The starting design was a nanobody that sat against an SCP2 domain-containing protein from Actinomycetota, using all three CDR loops and part of its framework. Nothing here was measured; all structures and effects on binding were predicted.

Target sequence: MIEDILKQFKSNLTDKNIDLSSIYFEITDIDKTFNLDSCVQINSSIEDGKFLKFKISTENLLLIVKGKKHPEDLLFNEKVKISGDISILAP

Starting nanobody sequence: DVQLVESGGGLVQAGGSLRLSCAASGFTSNYYADYWGRQAPGKGREWVSGINGRTGKTAYASSVKGRFTISRDNAKNTLYLQMNNLKPEDTALYYCVKGAYDGSGYYFLRLAKFYWGQGTQVTVSS

Here is the predicted structure of the unmutated complex.
């Protein structure tokens, strides 16, 4: 379920210069964290250094993937939270 | 061209307050999202706070929520960060970031062209 949603999120990205292996999604309703590049759940904490994590519910992630909500709108309504290194999005 | 100039940094004791300013020029639209970021020694560029230029809604990193307040004076095209109850962990180079909010892109932070200032140093002593 989450893996398939992340595969669609990944396929919707148009910028190929972003290091997806450094991007993580923490899915709040199931309390699980996934790597965006592999689309697979991780079982350990994220390493220090260069990572970017989005904390978001399954429902809101699906709304982004389906194009029903823009990610920044969710950010400013506190439906997604960001931590880590934002320069990953602007290499 | 967009230019960003941060000011208001300095040395302050733990528990103190500072107000940072970011003067911007060259913007053609009020739809830009504005952010504060910071970079502590040996760390990456941490997102601190943001304000949506269209709606005025704000968001904060959990580490600063309740202590920091972002605001914007649209008439002066100036972004502010009020920092209260400062801690040594807040020591960093603080910089403002502007991104164009166009509403059409899927990866909103990337679709906005990021403009970075040179930063203003905040040092919090214990």
């Amino acid at each position: 379920m989450i893996e398939d949603i992340l595969k669609q999120f990944k396929s919707n990205l148009t910028d190929k210069n972003i290091d997806l292996s450094s991007i993580y999604f923490e899915i709040t309703d199931i309390d699980k964290t996934f790597n965006l590049d592999s689309c697979v759940q991780i079982n350990s904490s994220i390493e220090d250094g260069k990572f970017l994590k989005f904390k978001i519910s399954t429902e809101n992630l699906l709304l982004i993937v389906k194009g029903k909500k823009h990610p920044e709108d969710l950010l400013f309504n506190e439906k997604v939270k960001i931590s880590g290194d934002i320069s990953i999005l602007a290499p | 061209d967009v230019q960003l100039v941060e000011s208001g940094g300095g040395l302050v004791q733990a528990g103190g307050s500072l107000r940072l300013s970011c003067a911007a020029s060259g913007f053609t639209s009020n739809y830009y999202a504005d952010y504060w970021g910071r970079q502590a020694p040996g760390k990456g560029r941490e997102w601190v706070s943001g304000i949506n230029g269209r709606t005025g809604k704000t968001a904060y990193a959990s580490s600063v929520k309740g202590r920091f307040t972002i605001s914007r004076d649209n008439a002066k095209n100036t972004l502010y960060l009020q920092m209260n109850n400062l801690k040594p962990e807040d020591t960093a180079l603080y910089y403002c970031v502007k991104g164009a909010y166009d509403g059409s892109g899927y990866y909103f932070l990337r679709l906005a062209k990021f403009y970075w200032g040179q930063g203003t140093q905040v040092t919090v002593s214990s």

Residues are numbered sequentially along each chain, not by an antibody scheme. Binder Ala33, Asn52, Lys57 and Ala59 surrounded target Phe76, and binder Tyr35 hydrogen-bonded to target Glu72. In the framework, Arg45 paired its backbone with that of target Ile86, against which binder Trp47 and Trp116 packed. From CDR3, Tyr106, Phe108 and Leu109 reached a largely hydrophobic target surface including Phe9, Pro71 and Leu89. Each step mutated the baseline, meaning the best nanobody so far, and mutations were carried forward only where stated.

Step 1 changed asparagine 52 to phenylalanine, alanine 59 to methionine and arginine 110 to phenylalanine. Asn52 and Ala59 had touched target Phe76, Ala59 also met Leu75, and Arg110 had no steady partner. The mutations were predicted to disfavor complex formation. The variant could not be placed reliably, so crowding around Phe76 was only a possible cause.

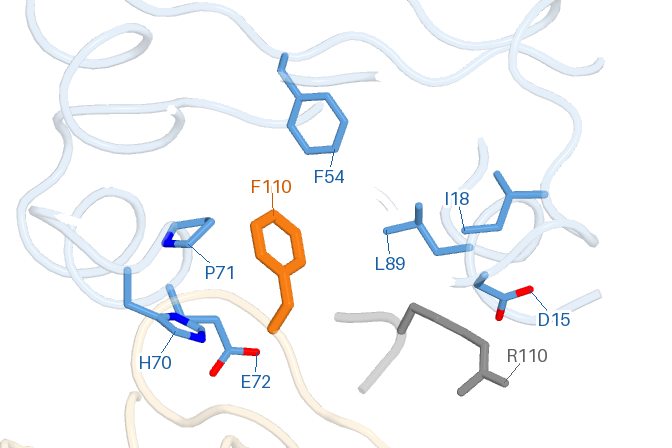
Arginine 110 (old side chain, gray) to phenylalanine (new, orange), overlaid on the baseline pose near target Phe54, Pro71 and Leu89 (blue). In every panel, a dashed line is a polar contact in that particular model; the text follows the consensus of the predictions, so the two can differ.

Step 2 changed leucine 109 to phenylalanine and arginine 110 to proline in CDR3, where only Leu109 had a steady contact, with target Leu89. Predicted binding moved upward, and both mutations entered the baseline. Phe109 kept Leu89 and added target Phe54, Leu75 and Ile82, although binder Tyr35 lost its hydrogen bond. The ring probably filled the hydrophobic surface better and proline may have stiffened the loop, but their effects were not separated.

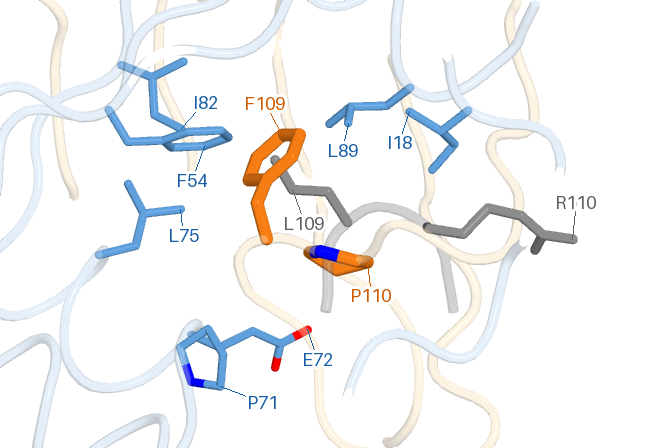
Leucine 109 to phenylalanine and arginine 110 to proline, with target Phe54, Leu75, Ile82 and Leu89.

Step 3 changed threonine 58 to glutamate and tyrosine 106 to asparagine. Thr58 had grazed target Phe76, while Tyr106 lay against target Phe9, Asn12, Ile64, Val65 and Pro71 and hydrogen-bonded to the backbone of Ile64 and Val65. Predicted affinity was lower than the baseline's. Glu58 stayed peripheral and Asn106 only brushed target Asn12 and Thr14, suggesting a cost for vacating the hydrophobic patch.

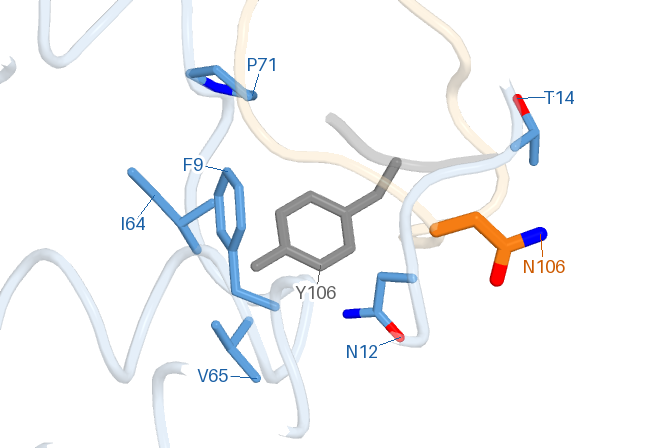
Tyrosine 106 to asparagine, with target Phe9, Asn12, Ile64 and Val65.

Step 4 changed tyrosine 106 to arginine, phenylalanine 108 to tryptophan and lysine 113 to arginine. Tyr106 had covered that same patch, Phe108 had met target Phe9, Phe25, Phe54 and Pro71, and Lys113 had no regular contact. The mutant was expected to bind about as the baseline did and was not kept. Arg106 made only marginal contact, but Trp108 packed against target Phe9 and Ile64, and binder Tyr35 regained its hydrogen bond, perhaps offsetting the lost tyrosine.

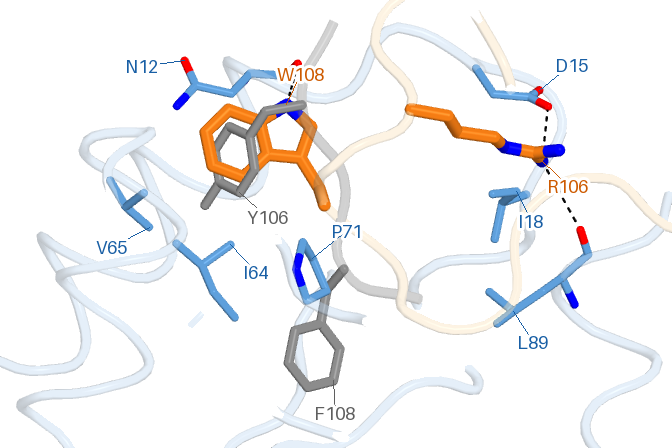
Phenylalanine 108 to tryptophan and tyrosine 106 to arginine, with target Asn12, Asp15 and Ile64.

Step 5 changed only asparagine 52 to tyrosine, where CDR2 rested on target Phe76. The variant underperformed the baseline in the prediction. No dependable pose emerged, but together with step 1 the result suggested that an aromatic ring fitted poorly here.

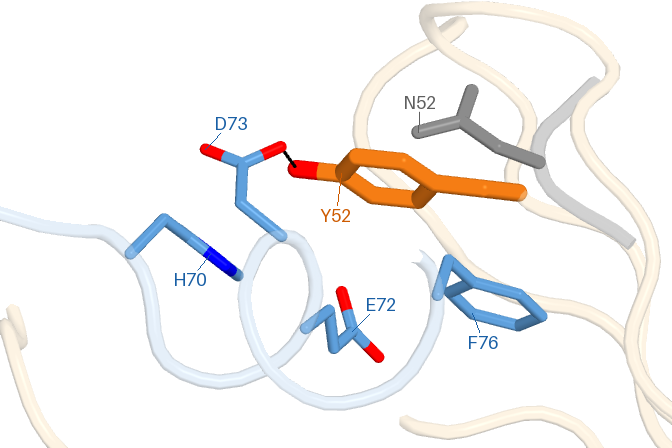
Asparagine 52 to tyrosine, with target Glu72, Asp73 and Phe76.

Step 6 changed glycine 50 to aspartate and leucine 111 to isoleucine. Gly50 had lightly touched target Phe76, and Leu111 had skimmed target Leu13, Ile18 and Leu89. The pair was predicted to be far worse. The binding geometry was uncertain, though an added side chain, especially a charged one, may have been hard to accommodate beside Phe76.

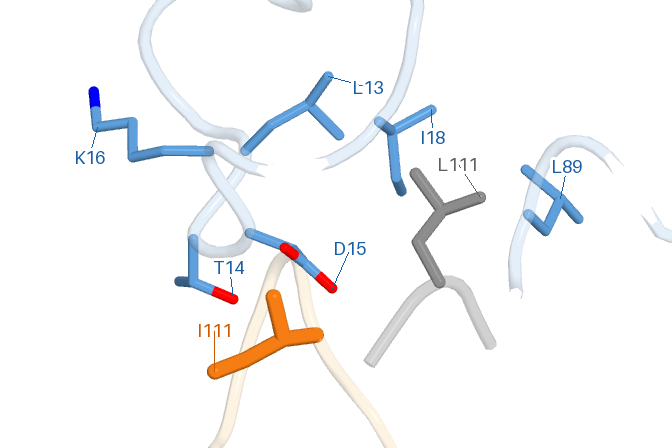
Leucine 111 to isoleucine, overlaid on the baseline pose near target Leu13, Ile18 and Leu89.

Step 7 changed glycine 50 to isoleucine alone, at the edge of target Phe76. The mutation was predicted to strongly disfavor complex formation, and it yielded no trustworthy pose. Because a hydrophobic replacement also fared badly, the likely requirement was glycine's small size or backbone freedom.

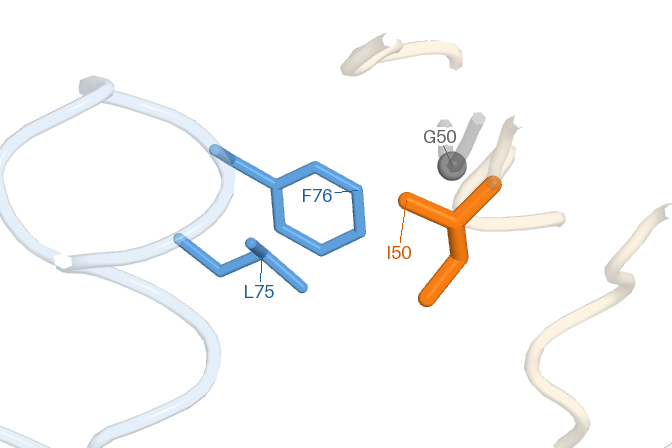
Glycine 50 to isoleucine, with target Leu75 and Phe76.

Step 8 changed isoleucine 51 to phenylalanine and tyrosine 106 to valine. Ile51 had grazed target Phe76, and Tyr106 had occupied the patch around target Ile64 and Val65. Computed binding moved downward. Phe51 remained marginal and Val106 scarcely reached target Asn12, suggesting that valine, although hydrophobic, was too short to replace the ring.

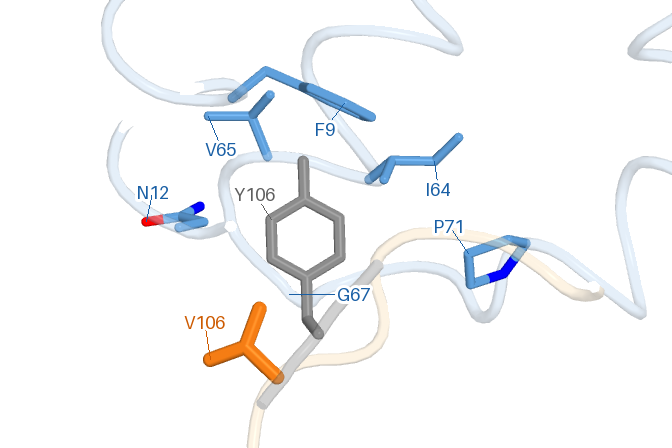
Tyrosine 106 to valine, with target Phe9, Asn12, Ile64 and Val65.

Step 9 changed glycine 50 to tyrosine, asparagine 52 to leucine and aspartate 102 to asparagine. The first two residues had bordered target Phe76, and Asp102 had brushed target Thr14. Predicted affinity was far lower. There was no reliable structure to interpret, but step 7 suggested that losing Gly50 could have been sufficient.

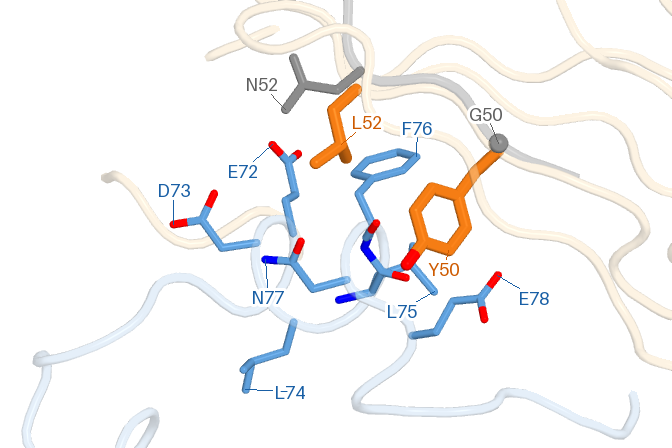
Asparagine 52 to leucine and glycine 50 to tyrosine, overlaid on the baseline pose near target Leu75, Phe76 and Asn77.

Step 10 changed tyrosine 106 to arginine, phenylalanine 108 to tryptophan and phenylalanine 114 to leucine. Tyr106 and Phe108 had shared the surface around target Phe9 and Pro71, while Phe114 lay on target Leu89 and Ala90. The mutant was expected to bind far more avidly and became the baseline.

The pose shifted. Arg106 left the interface, Leu114 only grazed target Ile86, and Trp108 covered target Phe9, Asn12, Leu13, Ile64 and Val65. Binder Phe109, Pro110 and Leu111 all now sat against hydrophobic target residues, and binder Tyr35 recovered its bond to target Glu72. Step 4 had shared the first two mutations without a gain, so removing the Phe114 ring may have let CDR3 reseat, although the two variants also differed at position 113.

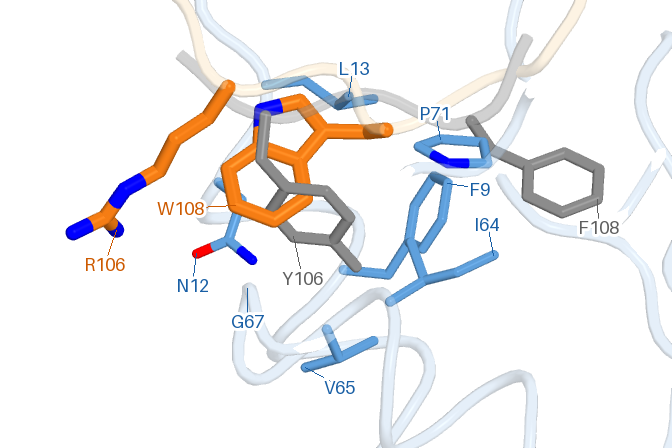
Phenylalanine 108 to tryptophan and tyrosine 106 to arginine, with target Phe9, Asn12, Leu13, Ile64 and Val65.

Step 11 changed tyrosine 32 to tryptophan, proline 110 to tyrosine and leucine 111 to alanine. In CDR1, Tyr32 had touched target Glu72 and hydrogen-bonded to Asp73. Pro110 had contacted target Phe54, Pro71, Leu75 and Ile82, while Leu111 met target Leu75, Ile82 and Ile86 and bonded through its backbone to Glu72. The variant was predicted to underperform the baseline by a wide margin. In a shifted pose, Trp32 disengaged, Tyr110 moved to target Leu13 and Ala111 made little contact. The proline and leucine had probably helped hold CDR3 in place.

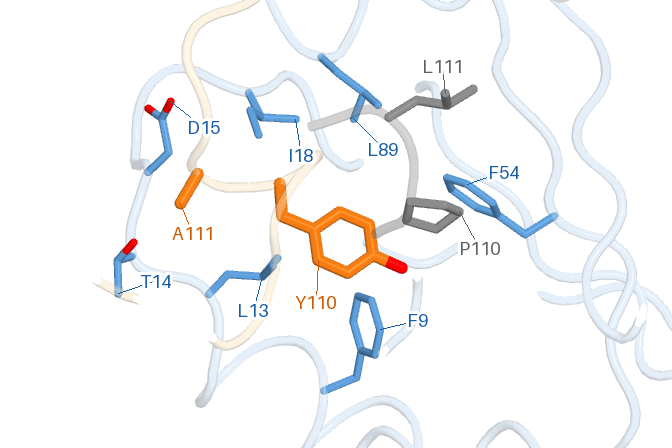
Proline 110 to tyrosine and leucine 111 to alanine, with the baseline overlaid on the new pose near target Leu13, Thr14 and Asp15.

Step 12 changed tyrosine 32 to asparagine and tryptophan 108 to tyrosine. Tyr32 had engaged target Glu72 and Asp73, and Trp108 the patch around target Phe9. The prediction showed essentially no difference, and the baseline stood. Asn32 had no lasting contact, whereas Tyr108 retained target Phe9, Asn12, Leu13 and Ile64, and binder Tyr101 picked up a hydrogen bond to Asp73. Another large aromatic residue thus appeared adequate at 108, and Tyr32 seemed replaceable.

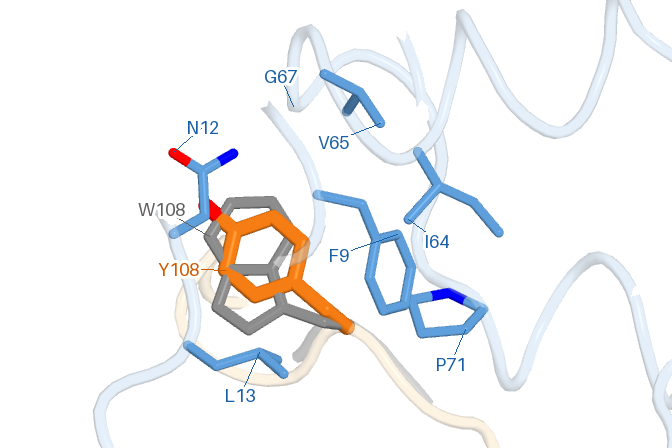
Tryptophan 108 to tyrosine, with target Phe9, Asn12, Leu13 and Ile64.

Step 13 changed tyrosine 32 to phenylalanine, glycine 50 to proline and phenylalanine 109 to tyrosine. Tyr32 had bonded to target Asp73, Gly50 had bordered target Phe76, and Phe109 had filled a pocket of target Phe9, Leu13, Ile23, Leu36, Phe54 and Leu89. The mutations were predicted to strongly disfavor complex formation. With the pose unresolved, both the loss of glycine and a hydroxyl in a nonpolar pocket remained plausible causes.

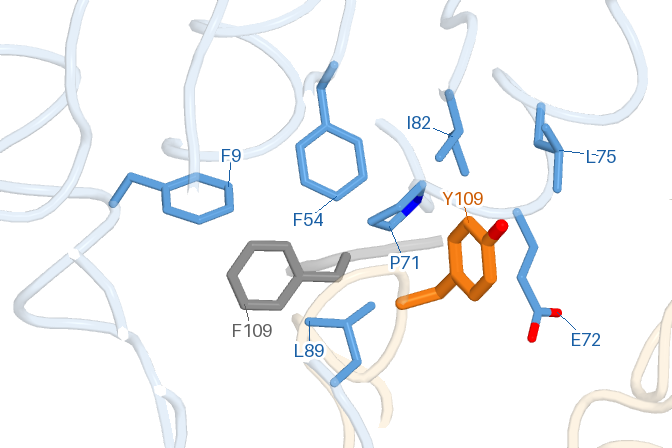
Phenylalanine 109 to tyrosine, with target Phe9, Phe54 and Leu89.

Step 14 changed phenylalanine 109 to tryptophan, in that pocket, and leucine 114 to tyrosine, at the edge of target Ile86. Predicted binding moved sharply downward. Trp109 reached only target Leu13, Ile18 and Leu89, Tyr114 had no steady partner, and binder Pro110 lost target Phe54 and Leu75. Tryptophan may have been too large for the pocket, or restoring a ring at 114 may have unsettled the loop.

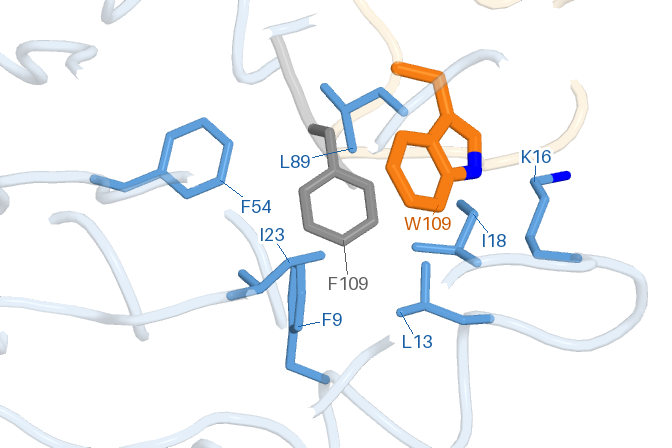
Phenylalanine 109 to tryptophan, with target Leu13, Ile18, Phe54 and Leu89.

Step 15 changed tyrosine 32 to phenylalanine, phenylalanine 109 to asparagine and leucine 111 to glutamate. The old residues had contacted, respectively, target Glu72 and Asp73, the pocket, and the surface around target Leu75 and Ile82. Modelled affinity was far lower. The pose shifted, Phe32 and Asn109 were disengaged, and Glu111 lay against the like-charged target Asp15. The polar replacements were probably too costly to bury in such nonpolar sites.

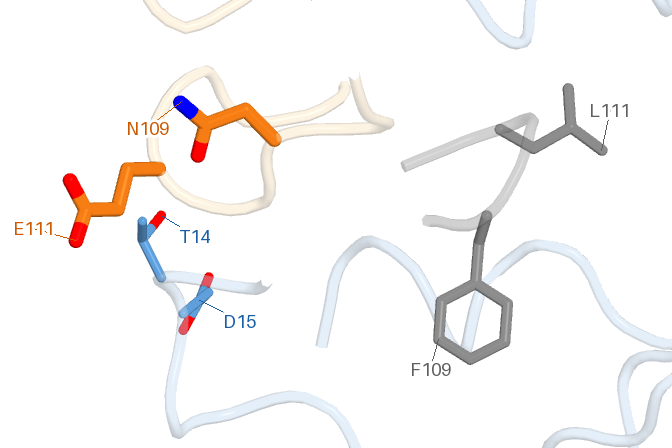
Phenylalanine 109 to asparagine and leucine 111 to glutamate, with the baseline overlaid on the new pose near target Thr14 and Asp15.

Step 16 changed tyrosine 35 to phenylalanine, tyrosine 107 to glycine and leucine 111 to isoleucine. Tyr35 and the Leu111 backbone had both hydrogen-bonded to target Glu72, in addition to their packing, and Tyr107 had rested on target His70 and Pro71. The mutant was expected to bind far less avidly. Phe35 and Gly107 kept only glancing contacts, and Ile111 had no steady ones. Losing both bonds and the nearby packing probably loosened the interface, though no single mutation could be blamed.

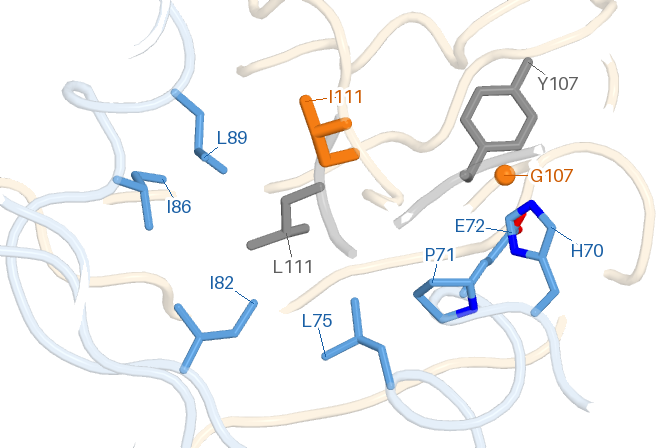
Leucine 111 to isoleucine and tyrosine 107 to glycine, with target His70, Pro71, Glu72 and Leu75.

Step 17 changed only phenylalanine 109 to leucine, within the target's hydrophobic pocket. The variant was predicted to underperform the baseline. Leu109 kept target Phe9, Leu13 and Phe54 but lost Ile23, Leu36 and Leu89, suggesting suitable chemistry with too little reach.

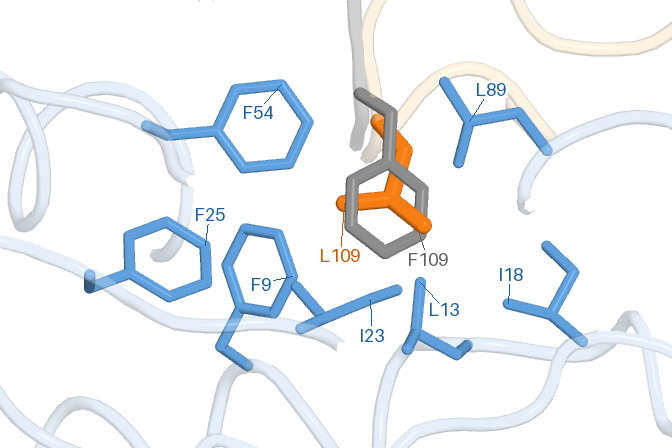
Phenylalanine 109 to leucine, with target Phe9, Leu13, Ile23, Phe54 and Leu89.

Step 18 changed tyrosine 32 to phenylalanine, tyrosine 101 to tryptophan and phenylalanine 109 to tyrosine. Tyr32 had bonded to target Asp73, Tyr101 had leaned on target His70, and Phe109 had occupied the pocket. The combination was computed to be far worse. Trp101 still met His70, but Phe32 and Tyr109 had no stable contacts. With Gly50 intact this time, poor tolerance of a buried hydroxyl at 109 was a likely contributor.

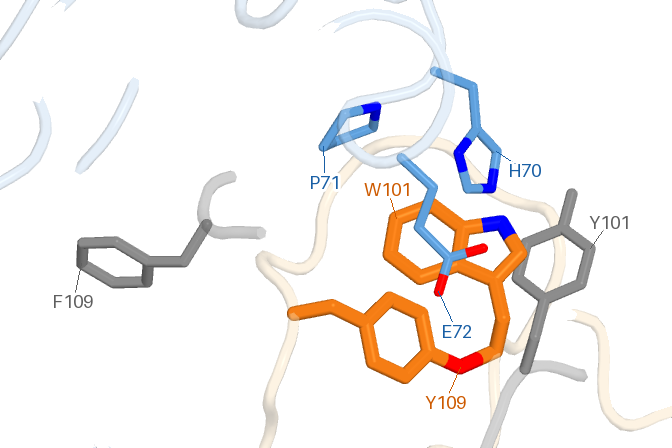
Phenylalanine 109 to tyrosine and tyrosine 101 to tryptophan, with the baseline overlaid on the new pose near target His70, Pro71 and Glu72.

Step 19 changed glycine 105 to serine, at a CDR3 position without persistent target contact. The mutation was predicted to favor complex formation and was kept. Ser105 also stayed clear of the target, so its contacts did not explain the gain; reduced loop flexibility was one possibility.

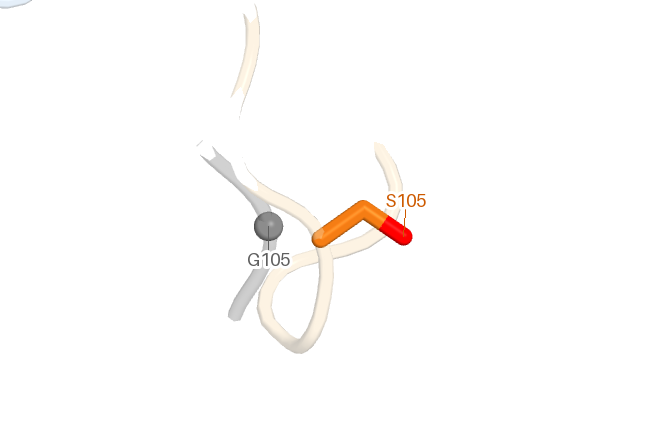
Glycine 105 to serine, with no target residue close enough to be drawn.

The step 19 variant was the best design overall, with a confidently modelled interface and far better predicted binding than the start. It carried glycine 105 to serine, tyrosine 106 to arginine, phenylalanine 108 to tryptophan, leucine 109 to phenylalanine, arginine 110 to proline and phenylalanine 114 to leucine.

Final nanobody sequence: DVQLVESGGGLVQAGGSLRLSCAASGFTSNYYADYWGRQAPGKGREWVSGINGRTGKTAYASSVKGRFTISRDNAKNTLYLQMNNLKPEDTALYYCVKGAYDGSSRYWFPLAKLYWGQGTQVTVSS

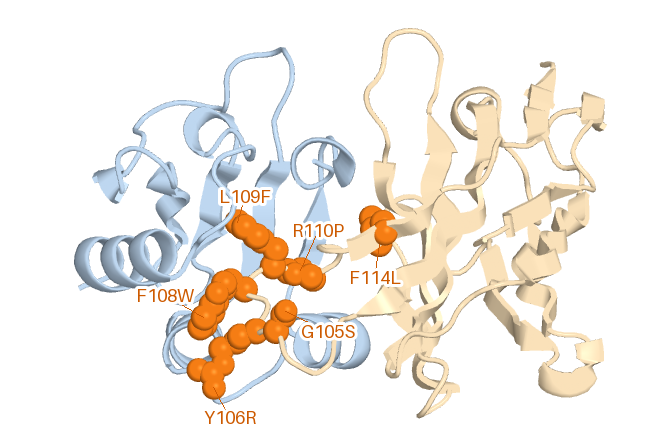
The whole final complex, with the target in pale blue, the binder in pale orange and side chains that differ from the start as orange spheres.

Against this target, the predictions favored a continuous hydrophobic stretch at binder positions 108 to 111. A large aromatic residue suited 108, covering target Phe9, Leu13 and Ile64. Phenylalanine suited the pocket at 109, while Pro110 and Leu111 covered target Leu75 and Ile82. This arrangement appeared alongside Arg106 and Leu114, and Ser105 improved the design further. Around it, the favored binder kept Tyr35 bonded to target Glu72, small Gly50 and Asn52 beside target Phe76, and its framework against target Ile86.

The predictions disfavored every replacement tried for binder Gly50, bulky residues at 52, and shortening Tyr106 while no other residue filled its place. They also disfavored variants with a smaller, larger or more polar residue than phenylalanine at 109, and those that replaced Pro110 or Leu111, although among these only leucine at 109 was tested alone.